# Tuning a nanobody against a Lentisphaerota protein

The target was an Xaa-Pro dipeptidyl-peptidase C-terminal domain-containing protein from unclassified Lentisphaerota, possibly just one domain of it.

Target sequence: MKAERTWRDGDTVEIDMPAKLAVTVWPRTGSVTVDRGPLSYSVRIEEDWHRAGGTDTWPEWEVFPKSPWNYGLAIDRADPVASLEVKEKPVSTTQPWTLDAVPIEITAHARRIPNWRIEDNTVQALRQSPVRSDQPEETIRMVPLGCARLRMSCLPVIDNGPDAREW

Starting nanobody (VHH), numbered sequentially along the chain: QVQLVESGGGLVQAGGSLRLSCTASGYSVSDLNMAWYRQAPGKERELVAAIYSEGIRLYADSVKGRFTISRDNTKNTVSLQMDSLKPEDTAVYYCNAPPPGYPPGGGPNFWGQGTQVTVSS

Here is the predicted structure of the unmutated complex.
Amino acid sequence: MKAERTWRDGDTVEIDMPAKLAVTVWPRTGSVTVDRGPLSYSVRIEEDWHRAGGTDTWPEWEVFPKSPWNYGLAIDRADPVASLEVKEKPVSTTQPWTLDAVPIEITAHARRIPNWRIEDNTVQALRQSPVRSDQPEETIRMVPLGCARLRMSCLPVIDNGPDAREW
Amino acid sequence: QVQLVESGGGLVQAGGSLRLSCTASGYSVSDLNMAWYRQAPGKERELVAAIYSEGIRLYADSVKGRFTISRDNTKNTVSLQMDSLKPEDTAVYYCNAPPPGYPPGGGPNFWGQGTQVTVSS
């Protein structure tokens, strides 16, 4: 992008480039990431923070999910951005730091993958996409990675056609 | 503990510009979410602009297009460039950061002492 600016006294020059939705397909697994401009997006996962030690000045925490995270995206691999939607939200005037205060979300269609679980305190590794899912399609919210402690940004693709695999 | 010190306030005519700065000590500004709030007499403190540690910027509707928040990691500062100032922008401006290591909305927030901005008509 090229831009020409007339300088004003005291101005800081900032050139805002249009943010563009993109889906990156990872060749080994066929899983995808969703990006908008320079930012990558994660499934929005409600966070359950448990104090695990430290001091009040320097606390230590463990963070667990309080909402589902084990989704595959229901997208058209030939046109993967077509069903993604950017949702701009009003700026919070009181608490800008919560997940609900995030000004830009992406909504996506998805299905749960119930057999994709946490084992031994670790999320199971991604398997080959596309993945078959008989779960209802739902709309999920995605947030920028930097806004979340729990992050799930590389996701399977749901496709119930002949190439689909069971988890 | 994070200490935040604001500077750059003052008196300016409507249509003019000011640049506020907030210097952090105790933590790198690259690791913090930081915000500017303002409070006019008789009003509640309101968010003006915020910058997340990864670079997302937020602006209140009343200042969008006129104010720009930015971060300088080498000076460990967050700045608010305020252009096209209006009398309605008159307020004490405060720098804010959430406590590092606490959940969002948890723990005590860190606040600067405030800097007065007065915009005359």

Every structure and binding effect described here was computed, and none was measured.

## Across the binder's loops

With P103Y, the nanobody was predicted to rank below the baseline, the best design so far, which at this point was the starting sequence. The swap traded a rigid proline in the binder's CDR3 for a large aromatic side chain. Neither version could be placed on the target with confidence, so no contact explained the drop.

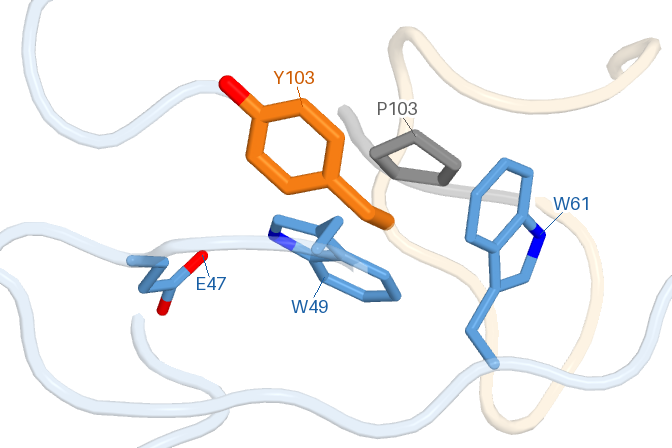
P103Y near the target's Glu47, Trp49 and Trp61, with the old side chain in gray, the new one in orange and target residues in blue. The close-ups each come from a single predicted structure, whose polar contacts are dashed; a bond that most other predictions lack is treated as absent in the text.

When N33D+I56Q+L58Y was made, predicted recognition of the target deteriorated. This step added a negative charge to CDR1 and replaced two aliphatic CDR2 side chains with more polar ones. The pose stayed uncertain, and no single swap could be blamed.

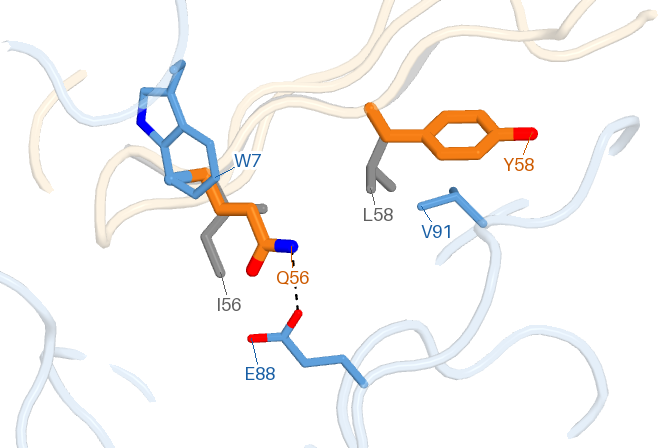
I56Q+L58Y with the target's Trp7, Glu88 and Val91, the old binder laid onto the new pose.

The binder carrying N33I underperformed the baseline in predicted binding. Isoleucine put a branched hydrocarbon in place of a small polar amide in CDR1, but there were no dependable contacts to show why that mattered.

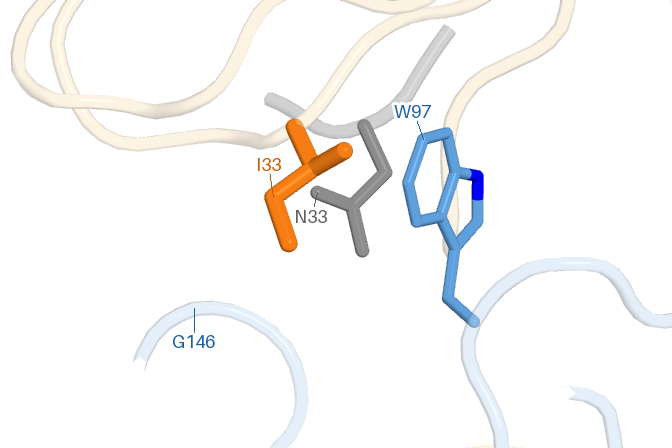
N33I with the target's Trp97 and Gly146.

The model suggested that Y52G loosened binding. Glycine stripped an aromatic ring and its hydroxyl from CDR2 and gave the backbone more freedom. Either could have been costly, though the unsettled pose left this a guess.

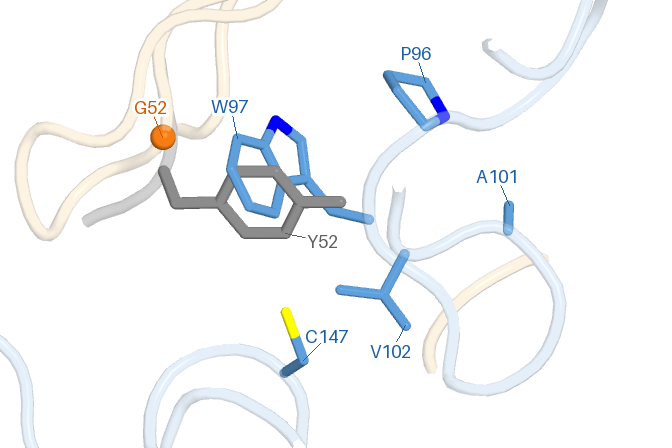
Y52G with the target's Pro96, Trp97, Ala101, Val102 and Cys147.

With G101Y+P103G, the nanobody likely ranked below the baseline as a binder. CDR3 gained a ring at one position and lost a proline's stiffness at another. Without a reliable pose, the two effects could not be separated.

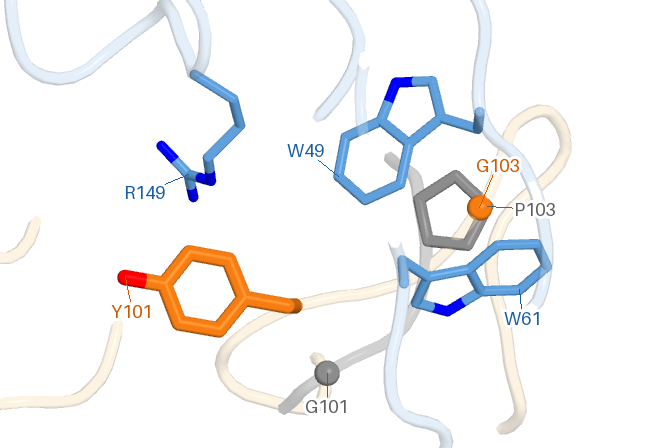
G101Y+P103G with the target's Trp49, Trp61 and Arg149.

## Around CDR2 and CDR1

Making A50N worsened predicted recognition. At the base of CDR2, a methyl group became a larger amide that would need hydrogen-bond partners if buried. That was a possible cost, but the model offered no firm contacts to confirm it.

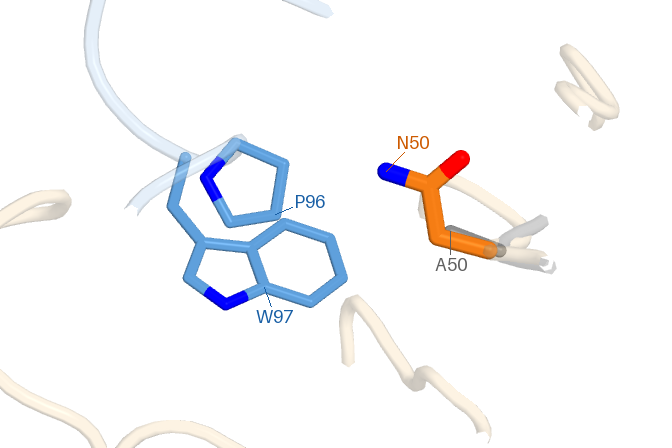
A50N with the target's Pro96 and Trp97.

The binder carrying R57G roughly matched the baseline in predicted binding. Removing a long, positively charged CDR2 side chain made little difference, which suggested that Arg57 had contributed little. The pose remained unresolved, and the swap was not kept.

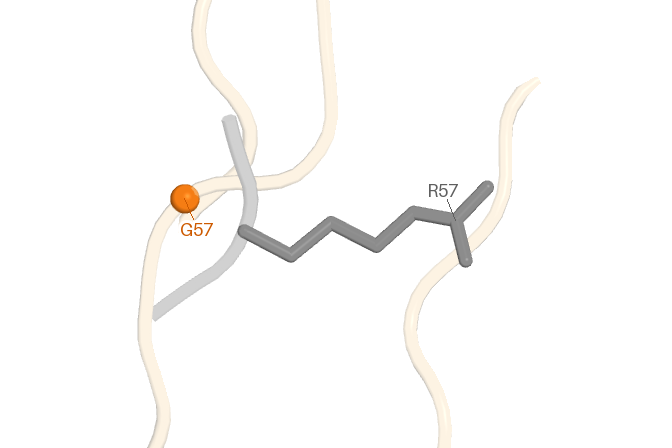
R57G, with the old binder laid onto the new pose and no target residue close enough to draw.

The model indicated that Y27Q left binding about the same. An aromatic ring in CDR1 gave way to a flexible amide, with no trustworthy placement on the target before or after. The baseline kept Tyr27.

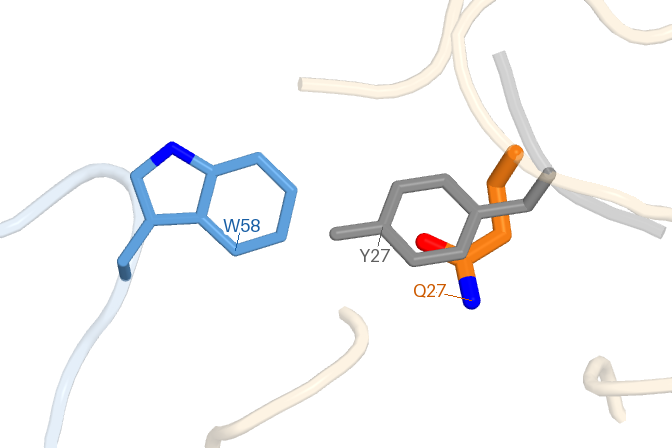
Y27Q with the target's Trp58.

With Y52T, the nanobody was predicted to fall below the baseline. Threonine retained a hydroxyl, but on a much shorter side chain. Contacts again gave no explanation, although the results for glycine and threonine together hinted that this CDR2 position needed tyrosine's ring or reach.

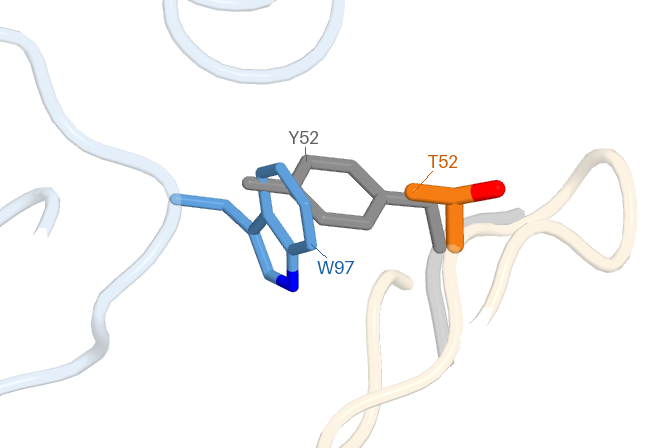
Y52T with the target's Trp97, the old binder laid onto the new pose.

Once R57K was made, predicted recognition improved. The nanobody now had a credible pose, in which its Lys57 formed a salt bridge with the target's Glu14. Arginine is positive too, so charge alone could not account for the gain. Lysine's slimmer tip may have fitted better, but there was no dependable earlier pose to compare. R57K became part of the baseline.

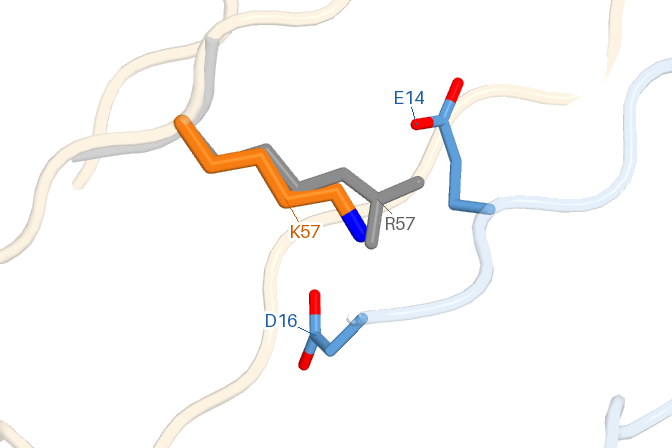
R57K with the target's Glu14 and Asp16.

The binder carrying A35E+K57H fell far short of the baseline in predicted binding. Its Ala35, in CDR1, had rested against the target's Trp97, while Lys57 had paired with the target's Glu14. After the swaps, the model could no longer place the binder reliably. Glutamate may have pushed bulk and charge into a snug hydrophobic spot, and the shorter, mostly neutral histidine was a poor candidate for a salt bridge. Either could have been responsible.

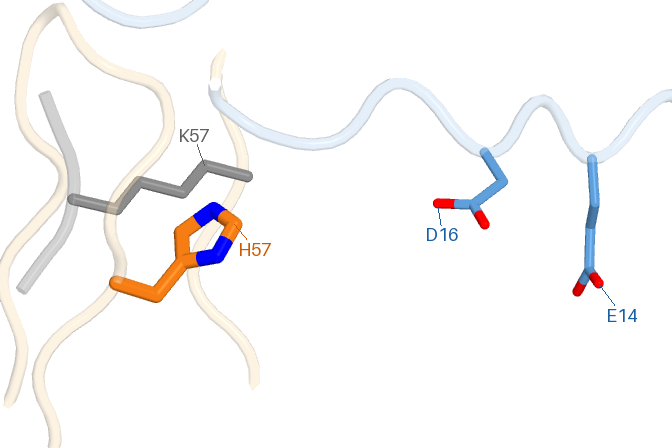
K57H with the target's Glu14 and Asp16.

## CDR3, CDR2 and the target's tryptophans

The modeled complex suggested that P99F+G101Y tightened binding. In CDR3, Pro99 had made no consistent contact, whereas Phe99 lay against the target's Thr57. Tyr101 kept the backbone hydrogen bond that Gly101 had made to the target's Trp61 and added packing against the target's Trp58 and Pro59. The binder's Pro104 lost touch with the target's Thr98.

The new rings plausibly helped by covering surface that proline and glycine could not reach, though neither was tried alone. G101Y had fared differently alongside P103G, so its context may have mattered. Both swaps joined the baseline.

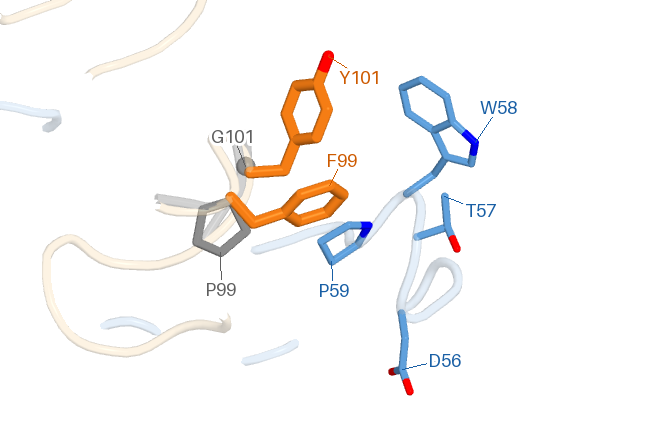
P99F+G101Y with the target's Asp56, Thr57, Trp58 and Pro59.

With Y52W+Y101W+P103I, the nanobody was predicted to rank far below the baseline. All three positions had been engaged. The binder's Tyr52 had hydrogen-bonded to the backbone of the target's Pro96 and leaned on Trp97 and Cys147. Its Tyr101 had met the target's Trp58, Pro59 and Trp61, and its Pro103 had nestled against the target's Trp49 and Trp61.

The variant had no dependable pose. The larger tryptophans may have crowded their sites, and isoleucine lacked the ring that lets proline stiffen a loop and sit against aromatic faces. The step could not distinguish among these causes.

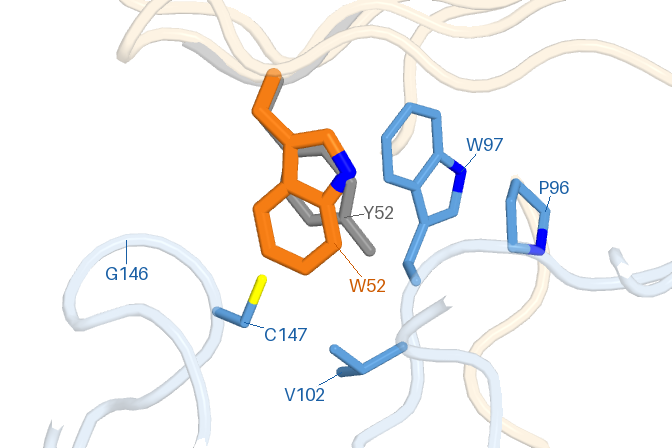
Y52W with the target's Pro96, Trp97, Val102, Gly146 and Cys147, the variant laid onto the earlier design's pose.

When M34L+Y52L was made, predicted recognition deteriorated sharply, and the pose again became uncertain. The binder's Met34, in CDR1, had only grazed the target's Trp97. Its Tyr52 had both packed against the target and hydrogen-bonded to the Pro96 backbone, and leucine offered neither a flat ring nor a hydroxyl. Losing tyrosine was the likelier cause, given the other swaps at that position, but M34L could also have disturbed the nanobody's own core.

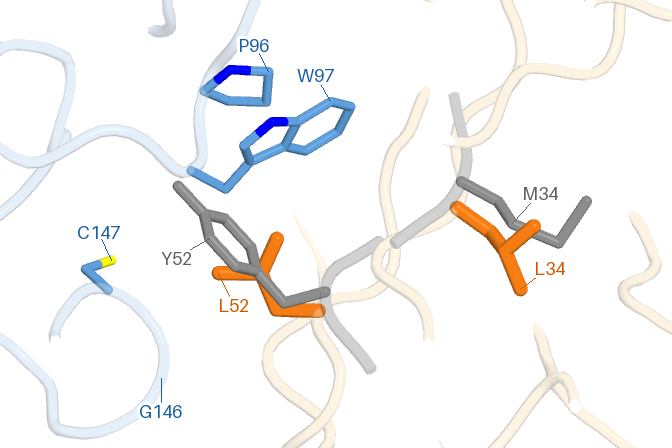
M34L+Y52L with the target's Pro96, Trp97, Gly146 and Cys147.

The binder carrying P108Y underperformed the baseline by a wide margin in predicted binding and lost its well-defined pose. Pro108 had made no lasting contact with the target, so direct interactions did not explain this. The proline may instead have held CDR3 in a shape that presented its other residues to the target.

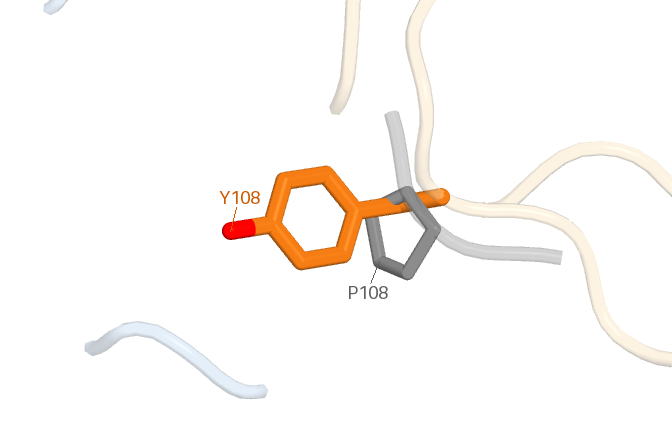
P108Y, with no target residue close enough to draw.

The modeled complex suggested that P98F left binding essentially unchanged. Phenylalanine sat against the target's Trp97, as proline had, but contacts shifted along the rest of CDR3. The binder's Phe99 moved from the target's Thr57 to Trp58, and its Pro104 picked up the target's Gln95 and Thr98. Meanwhile, its Tyr101 lost both the packing against Pro59 and the backbone hydrogen bond to Trp61. Gains and losses appeared to cancel, and the baseline kept Pro98.

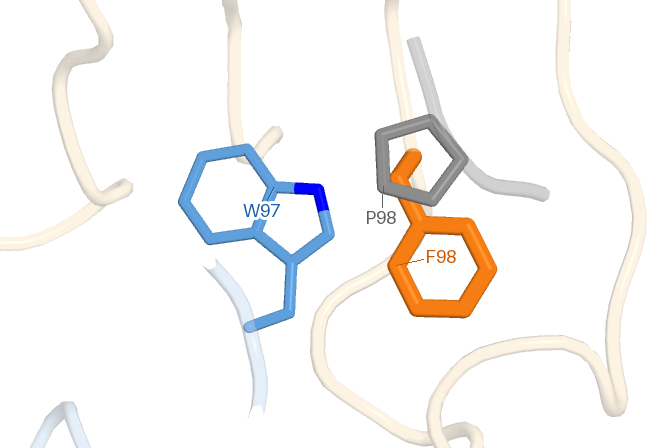
P98F with the target's Trp97.

With N33D+E54Y+Y101E, the nanobody was predicted to rank above the baseline. In CDR1, Asp33 lay against the target's Trp97, as the similarly sized asparagine had. In CDR2, Glu54 had touched only the target's Gly146, while Tyr54 spread across Pro144 at a strand and Gly146 and Cys147 in a short helix. In CDR3, Glu101 gave up the target's Trp58 but preserved the packing against Pro59 and the backbone hydrogen bond to Trp61.

Nearby contacts shifted too. The binder's Tyr52 exchanged the target's Cys147 for the target's Pro103, and its Pro104 regained Thr98. Its Ile56 left the target's Pro144, and its Tyr37 lost a hydrogen bond to the target's Thr94 backbone. A ring plausibly suited the largely nonpolar patch around Gly146 better than a carboxylate did, but no variant isolated E54Y. All three swaps were carried forward.

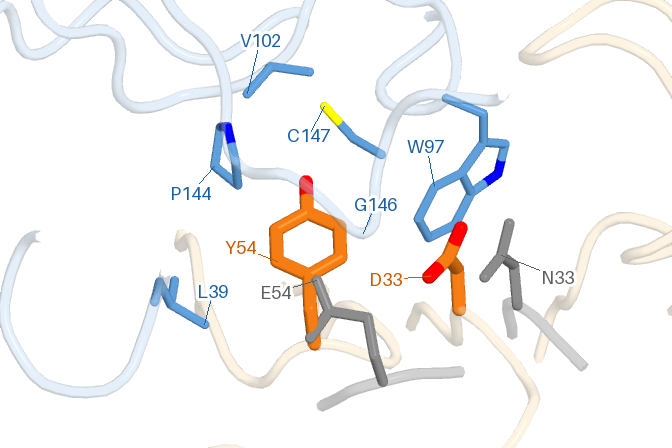
N33D+E54Y with the target's Leu39, Trp97, Val102, Pro144, Gly146 and Cys147.

## The interface as a whole

The best design overall differed from the start by N33D+E54Y+R57K+P99F+G101E. It was predicted to bind far better than the starting nanobody, with moderate confidence in the modeled interface.

Final sequence: QVQLVESGGGLVQAGGSLRLSCTASGYSVSDLDMAWYRQAPGKERELVAAIYSYGIKLYADSVKGRFTISRDNTKNTVSLQMDSLKPEDTAVYYCNAPFPEYPPGGGPNFWGQGTQVTVSS

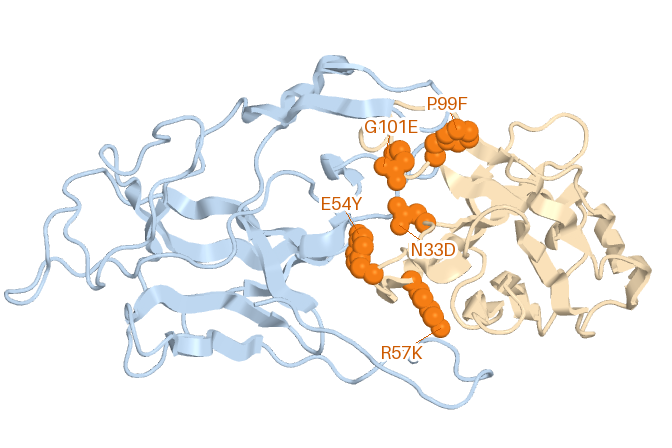
The final complex, with the target in pale blue, the binder in pale orange and side chains that differ from the start as orange spheres.

The predictions favored a binder built around the target's loop residue Trp97. The binder's Asp33, Ala35, Ala50, Tyr52 and Pro98 surrounded it, and Asn96 hydrogen-bonded to it. Small side chains looked preferable at 35 and 50, while 33 accepted asparagine or aspartate but did worse with isoleucine. Position 52 favored tyrosine, which both packed and hydrogen-bonded to the target's Pro96 backbone. Every design that replaced it was predicted to bind less well.

Beside this core, the model favored hydrophobic coverage. The binder's Tyr54 lay over the target's Pro144, Gly146 and Cys147. Its Ile56 and Leu58 shared the target's Pro103 and reached Leu39 and Val91, respectively, while its framework Leu47 met the target's Thr93 and Pro96.

CDR3 held a second patch, around the target's Trp49, Pro59 and Trp61. The binder's Pro103 and Pro104 supplied compact rings, and its Tyr102 added packing and a hydrogen bond to the target's Asp56 backbone. Position 101 kept its backbone hydrogen bond to Trp61 as glycine, tyrosine or glutamate, suggesting that loop placement mattered more there than any particular side chain. Lys57 and Phe99 arrived in favorable steps, but neither was among the final interface contacts, so their roles were less certain.

Above all, the predictions argued against replacing the binder's Tyr52, putting larger polar side chains at 35 or 50, and removing its Pro103 or Pro108, even though Pro108 made no steady contact with the target.